Reading a Designed Interface: A Two-Helix Binder on a DUF4174 Domain

The target is a DUF4174 domain-containing protein from the bacterium Caenispirillum; the sequence used may be only one domain of it. Every structure and every binding effect in these notes is computed, and none has been measured.

Target sequence: MEQSFTEPYEGKYRLIVLFGPDEHDPRLTRQIDLLMAEEQALRERDVYIFIVGGPGAVKALGDGASGARLDPDSMRERFDVPADAFRIVIIGKDGTVKKTSDDPLAVSDIKALIDSMPMGAEEKRQRDGG

The site combines several surfaces. One target helix offers L28, T29, I32, D33, M36, A37, E39 and R43, and a short helical stretch adds L61, G62 and D63. Strand residues V47, Y48 and I51 lie among them, and loops contribute K12, Y13, E23, H24, D46, K59, G64 and A65. The site is therefore mixed: greasy patches sit beside acidic residues (E23, D33, E39, D46) and basic ones (R43, K59).

The binder is a 63-residue miniprotein. Two of its helices meet the target: helix 1, which supplies most of the contacts, and helix 2.

Starting design: MSAEKLKINIGWFLGHASYELDAGIKAKKSKDKEIKKMAKEHLEKYIETLKKLEKFLEEEAKK

Predicted starting complex, target first:
């Protein structure tokens, strides 16, 4: 029985999980480009990104030695993602899903979502003025 | 920056670079002509990410 993949990150990191049918899907490519254009802001918000870009190995952005060996089929099953779909899933530090979308999200919307969470609002106050 | 935070930040760039490199290699080997054309773009992103990592490390070394 698989353990929850979120458990090692709970309390420490927010997760963005990206799904695409392959690494060349235009929606997946667009979402990755949007996120990487704002990578510093996402890192400041303790974001890890997992990319399930097809049947191959899951890629992780963050601690490269995370130790979690994530099976792409298990990930798709967990979030009910068809093999031919793009999807973005945003998971809070409490381990719960906060947003799911079948279309790429603007990073400004992602940042606003994070900053609206209780821990995110406190973190923002500390960044903005200490 | 703590060593743990530094490792996480480096991991962002390395993870992204690994993704784009793998995607580029797969695109170059693809039988699909339109996917094959994407190989250059993926490899350019791979290089760009490594340059961002270099810049990040240079800034950290000044601290």
């Amino acid at each position: 029985m698989e353990q929850s993949f979120t458990e090692p990150y709970e309390g420490k990191y927010r997760l963005i999980v990206l799904f695409g049918p392959d690494e060349h899907d235009p929606r997946l490519t667009r979402q990755i480009d949007l996120l990487m254009a704002e990578e510093q802001a996402l890192r400041e918000r303790d974001v890890y990104i997992f990319i399930v870009g097809g049947p191959g190995a899951v890629k992780a952005l963050g601690d490269g030695a995370s130790g979690a060996r994530l099976d792409p089929d298990s990930m798709r099953e967990r979030f009910d993602v068809p093999a031919d779909a793009f999807r973005i899933v945003i998971i809070g530090k409490d381990g719960t899903v906060k947003k799911t979308s079948d279309d790429p999200l603007a990073v400004s919307d992602i940042k606003a979502l994070i900053d609206s969470m209780p821990m995110g609002a406190e973190e923002k106050r500390q960044r903005d003025g200490g | 920056m703590s060593a743990e935070k530094l490792k996480i930040n480096i991991g962002w760039f390395l993870g992204h670079a690994s993704y784009e490199l793998d995607a580029g290699i797969k695109a170059k080997k693809s039988k699909d002509k339109e996917i094959k054309k994407m190989a250059k773009e993926h490899l350019e992103k791979y290089i760009e990410t490594l340059k961002k990592l270099e810049k990040f490390l240079e800034e950290e070394a000044k601290k």

Each step below makes one substitution in the template, meaning the best design so far. A substitution is carried forward only if it ranks better than the template.

1. Substitution A27->I, late in binder helix 1, ranks worse than the template, so A27 stays. Alanine only grazes the target's H24, and the larger isoleucine does no more. Nearby, the binder's H42 gives up its hydrogen bond to H24 and bonds to the backbone of target E23 instead. The added bulk may disturb this neighborhood without earning any contact of its own.

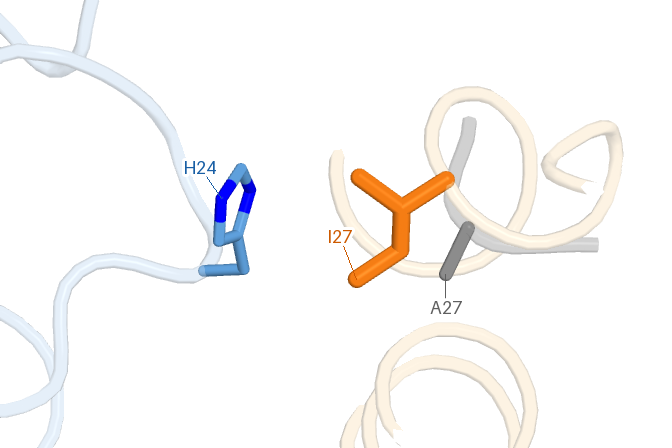
Close-up of A27->I, with the old side chain in gray, the new one in orange and the target's H24 in blue. Here and below, any dashes link polar atoms that lie close in one sampled model; the text goes by what most predictions agree on, which may be fewer bonds.

2. Substitution K45->Y, on helix 2, comes out behind in the prediction, and K45 is kept. The lysine forms a salt bridge with the target's D33; the tyrosine replaces it with a hydrogen bond to the same residue. A likely reason is charge: tyrosine can still reach the acid but cannot neutralize it.

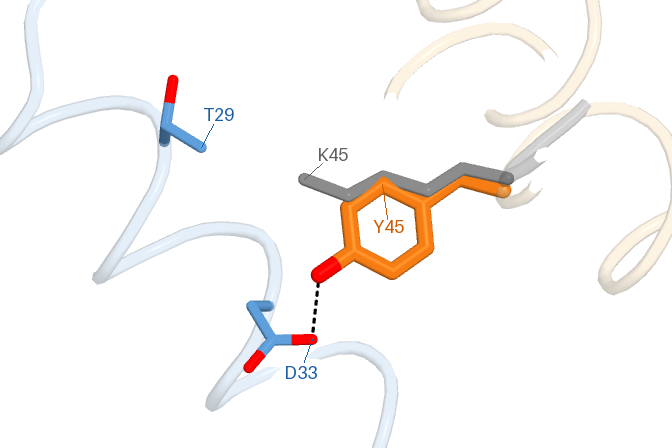
Close-up of K45->Y, with the target's T29 and D33.

3. Substitution K5->D, near the start of helix 1, leaves predicted binding about the same, and the template keeps K5. The lysine has a salt bridge with the target's D46, while the aspartate holds no steady contact. Losing an ion pair and placing two acids in the same area might be expected to cost something, yet little changes. This salt bridge probably contributes little to the predicted ranking.

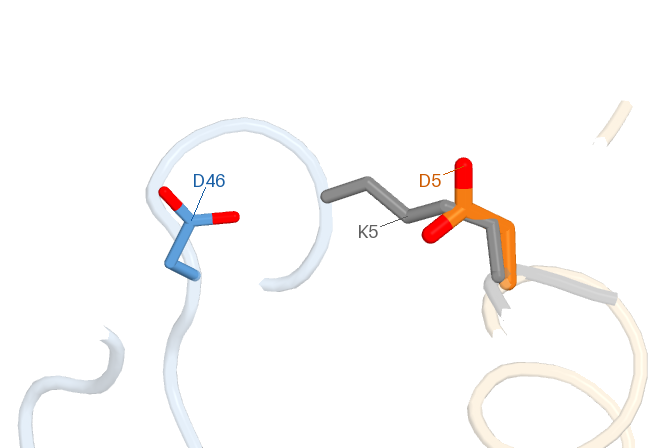
Close-up of K5->D, with the target's D46.

4. Substitution H16->R, in the middle of helix 1, is expected to reduce affinity, so H16 remains. The histidine packs against M36 and L61 of the target. The arginine keeps M36, trades L61 for I32 and gains a salt bridge with D33, while the binder's Y19 picks up a hydrogen bond to the backbone of E23. On paper that looks like a gain, and the contacts do not explain the poorer ranking.

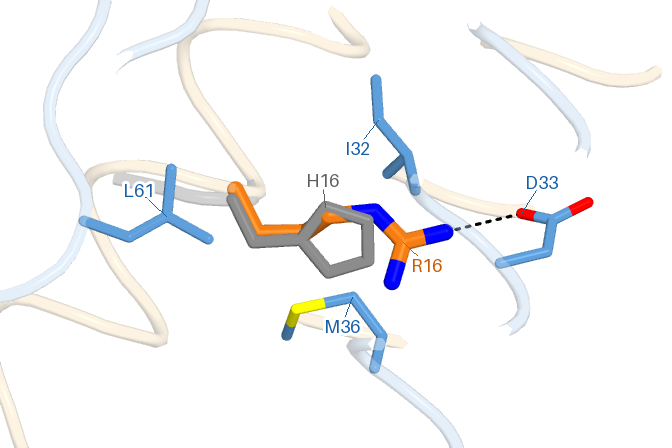
Close-up of H16->R, with the target's I32, D33, M36 and L61.

5. Substitution F13->I, also on helix 1, ranks level with the template, which is left unchanged. The phenylalanine lies against the target's E39 and R43; the shorter isoleucine has no steady contact with either. Y19 again gains a hydrogen bond to the backbone of E23, which may offset part of the loss.

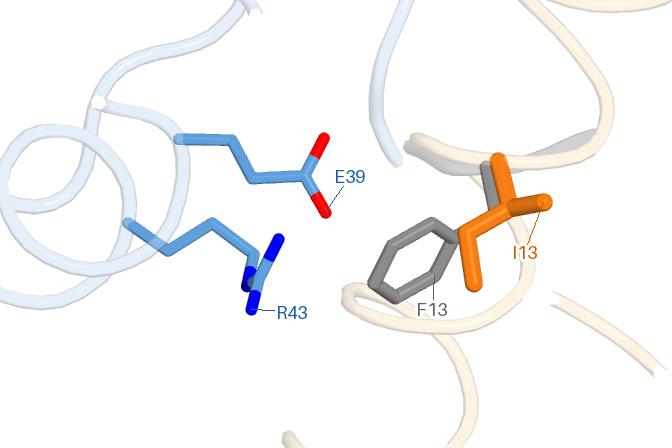
Close-up of F13->I, with the target's E39 and R43.

6. Substitution K52->F, on helix 2, is predicted to destabilize the complex, and K52 stays. The lysine makes only slight contact with the target's M36, and the phenylalanine makes no lasting contact at all. An aromatic ring that finds no partner may simply leave a greasy surface exposed to water.

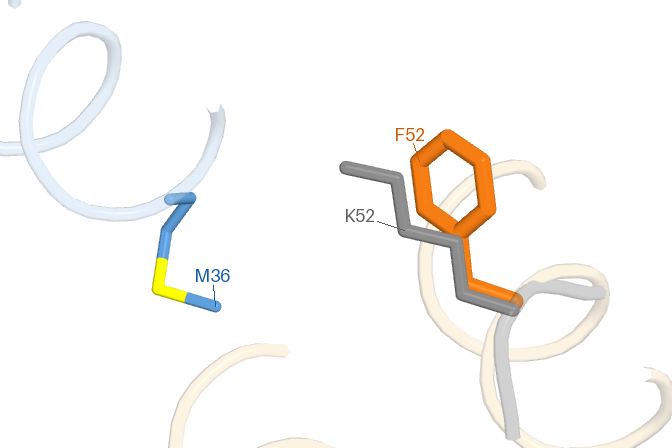
Close-up of K52->F, with the target's M36.

7. Substitution Y19->S, on helix 1, gives weaker predicted binding, so the tyrosine is retained. Y19 spans a good deal of the site, packing on E23, I32, I51 and K59 of the target. Serine is too small to do this and keeps only K59. The loss of a large aromatic surface is the probable cause.

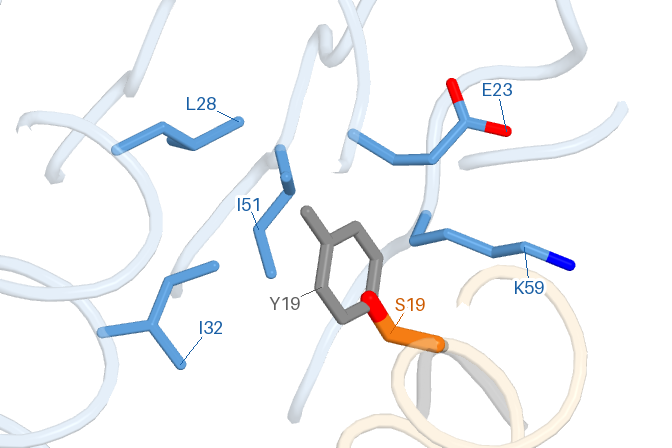
Close-up of Y19->S, with the target's E23, L28, I32, I51 and K59.

8. Substitution G11->N, on helix 1, ranks better, and N11 joins the template. The glycine, having no side chain, just brushes A60, L61 and G62 of the target. The asparagine packs on G62 and G64. It plausibly helps by filling space beside these small glycines with a compact polar group.

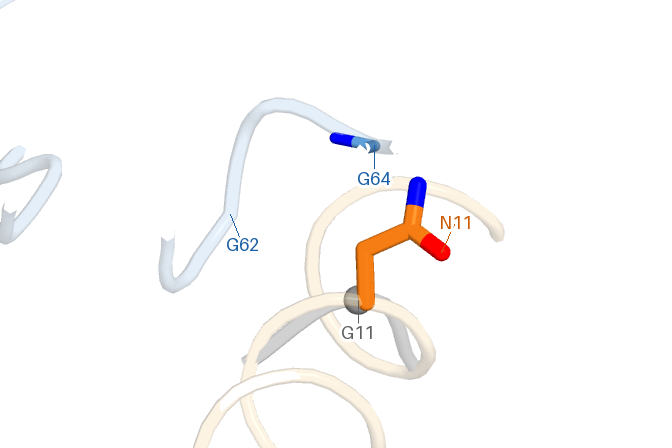
Close-up of G11->N, with the target's G62 and G64.

9. Substitution N9->Y, tried on the template that now carries N11, ranks worse, and N9 stays. The asparagine both packs on the target's R43 and hydrogen-bonds to it. The tyrosine still packs there but makes no hydrogen bond. Losing that polar link may be what counts.

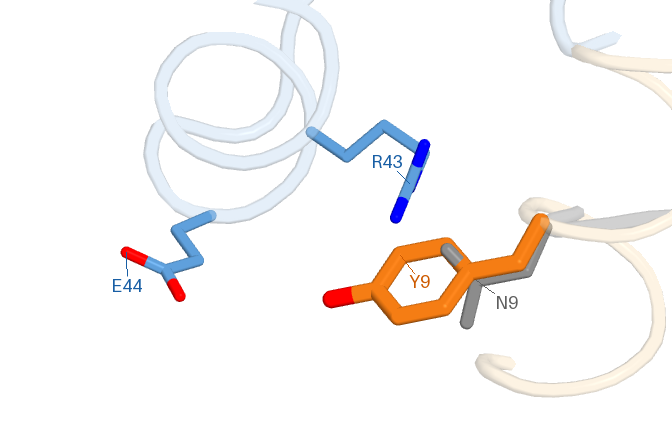
Close-up of N9->Y, with the target's R43 and E44.

10. Substitution Y19->R returns to a position already tested with serine, and it too is expected to reduce affinity; Y19 is kept. The arginine is long enough to hold I32, I51 and K59, and it hydrogen-bonds to the backbone of E23, though it no longer packs on that residue. Size alone therefore seems insufficient. Both replacements remove the aromatic ring, and arginine also brings a positive charge close to the target's K59.

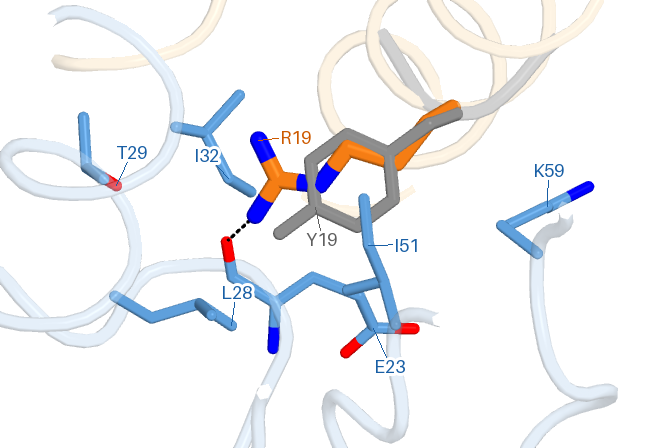
Close-up of Y19->R, with the target's E23, L28, T29, I32, I51 and K59.

11. Substitution H42->L, on helix 2, falls far behind the template, which keeps H42. The histidine hydrogen-bonds to the target's H24, whereas leucine cannot and only skims it. The binder's A23 also loses its packing on E23, and the binder's E20 no longer sits close to the like-charged D33. The missing polar contact is a reasonable suspect, though it may not account for so large a drop.

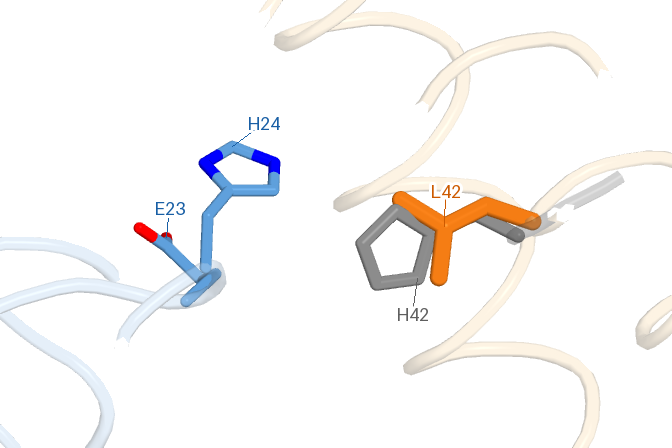
Close-up of H42->L, with the target's E23 and H24.

12. Substitution K45->I, the second test at this position, is predicted to weaken binding, and the lysine is again retained. Its salt bridge with D33 disappears, leaving isoleucine with a marginal contact. Tyrosine and isoleucine differ greatly, but neither carries the positive charge that suits this acidic spot, which fits both results.

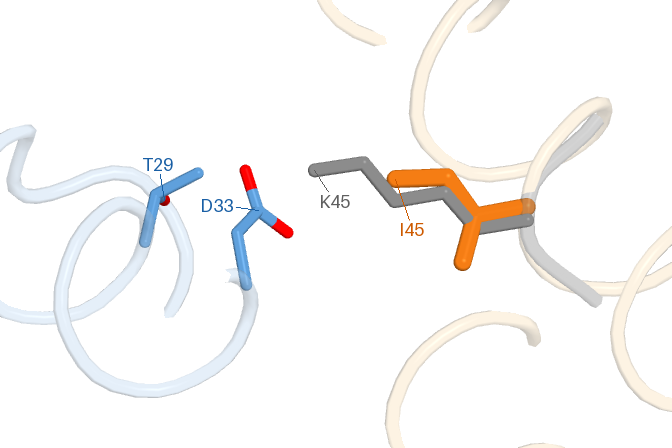
Close-up of K45->I, with the target's T29 and D33.

13. Substitution I8->F, near the start of helix 1, comes out ahead in the prediction, so the template now carries F8 and N11. The isoleucine packs on Y13 alone. The phenylalanine reaches Y13, R43, D46, V47, Y48 and G62 of the target. Meanwhile the backbone of N11 gains a hydrogen bond with the backbone of G62, and the binder's W12 loses its packing on V47 and G62. The broad aromatic surface of F8 probably more than repays that loss.

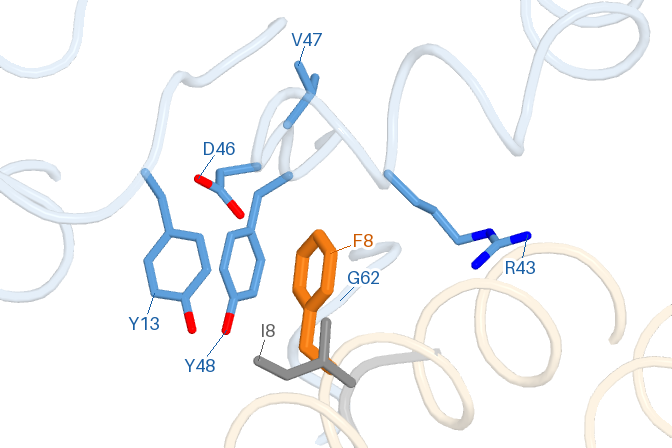
Close-up of I8->F, with the target's Y13, R43, D46, V47, Y48 and G62.

14. Substitution H42->E revisits helix 2 and ranks far worse, so H42 stays once more. In the current template the histidine packs on the target's H24; the glutamate hydrogen-bonds to it instead. F8 loses its contact with D46, and the binder's E20 and E41 are no longer close to D33. A polar contact with H24 is evidently not enough, and these changes do not explain the size of the drop.

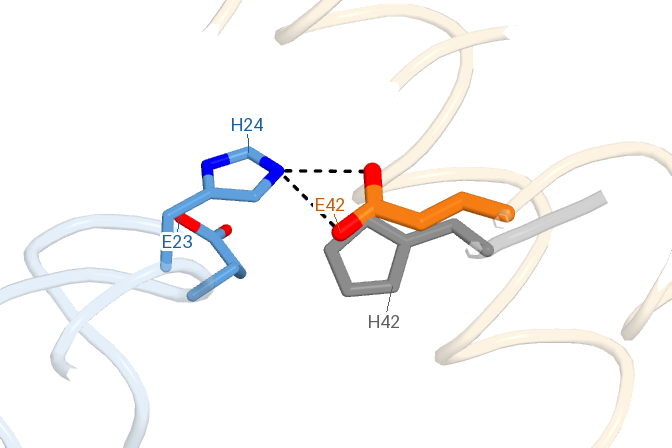
Close-up of H42->E, with the target's E23 and H24.

15. Substitution E20->L, on helix 1, ranks worse, and E20 is kept. This may surprise, because the glutamate sits near the target's D33, a pairing of like charges, and the leucine removes it. The leucine itself has no steady contact, while Y19 gains a hydrogen bond to the backbone of E23 and H42 gains one to H24. The contacts leave this result unexplained.

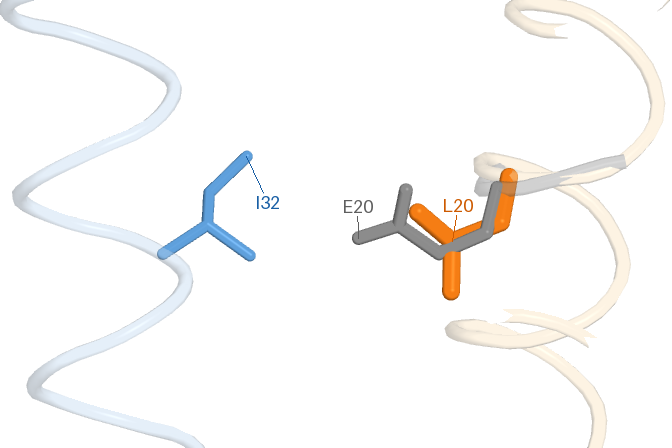
Close-up of E20->L, with the target's I32.

16. Substitution W12->I, on helix 1, is predicted to stabilize the complex, and I12 enters the template beside F8 and N11. The tryptophan packs on M36, E39, L42, R43, I49 and L61 of the target and hydrogen-bonds to the backbone of V47. The isoleucine keeps only R43 and L61. Around it, the side chain of N11 now hydrogen-bonds to the backbone of G62, L14 packs on G64 and S18 packs on A65; F8 loses D46 and H16 loses L61. Perhaps the smaller side chain lets its neighbors settle closer to the target.

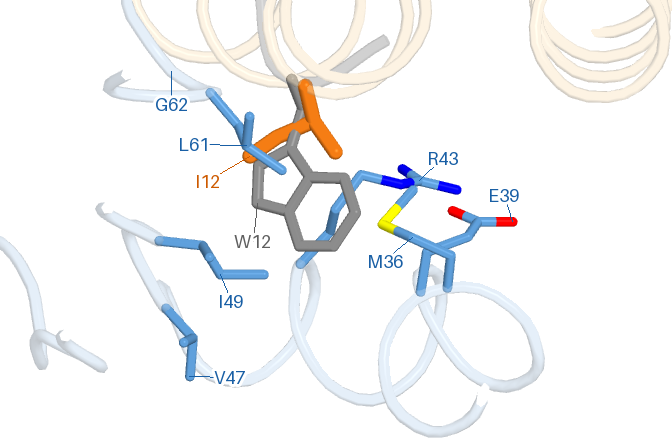
Close-up of W12->I, with the target's M36, E39, R43, V47, I49, L61 and G62.

17. Substitution H16->L gives weaker predicted binding, and H16 stays. The leucine holds M36 and adds L61, and F8 regains D46, but K45 no longer packs on D33. As with arginine at this position, the visible contacts do not account for the poorer ranking.

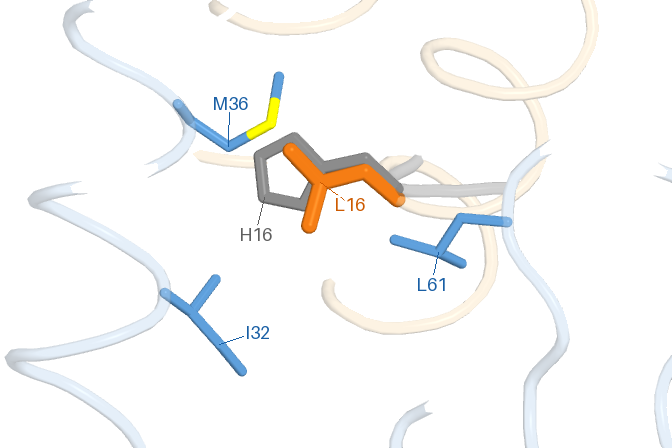
Close-up of H16->L, with the target's I32, M36 and L61.

The best design is therefore the starting sequence with I8->F, G11->N and W12->I. It ranks far better than the start in the prediction.

Final design: MSAEKLKFNINIFLGHASYELDAGIKAKKSKDKEIKKMAKEHLEKYIETLKKLEKFLEEEAKK

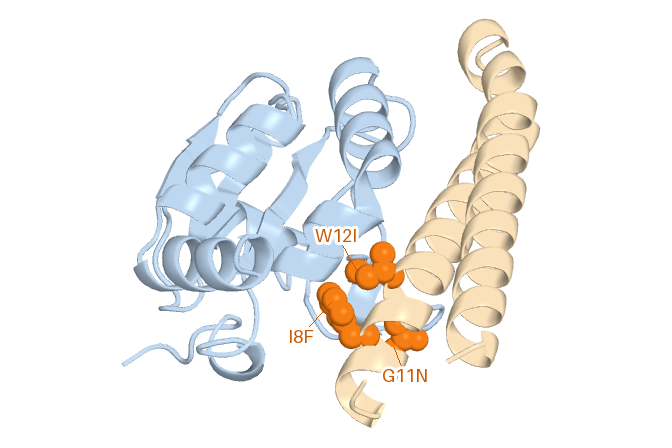
The whole final complex, with the target in pale blue, the binder in pale orange and the side chains that differ from the start shown as orange spheres.

What does this target want from a binder? The predictions favor a first helix that carries most of the interface. Position 8 suits a broad aromatic side chain, lying against Y13, R43, V47, Y48 and G62. Position 11 suits a small polar one beside G62, D63 and G64. At position 12 isoleucine is preferred to tryptophan, even with fewer contacts of its own. Position 19 calls for tyrosine, since neither a small serine nor a long, charged arginine replaces it, and position 9 favors asparagine, which can hydrogen-bond to R43.

On the second helix, position 45 needs a positive charge facing D33. Histidine at position 42, next to H24, is the most sensitive choice tested: leucine and glutamate both rank far worse. Histidine at position 16 and glutamate at position 20 are also worth keeping, though the contacts do not say why. Positions 5 and 13 look more tolerant, each on the evidence of one substitution.

Some things are best avoided: extra bulk at position 27, an aromatic ring at position 52, and the assumption that more contacts always mean stronger predicted binding. Each substitution was judged in one particular template, so these preferences may shift in another.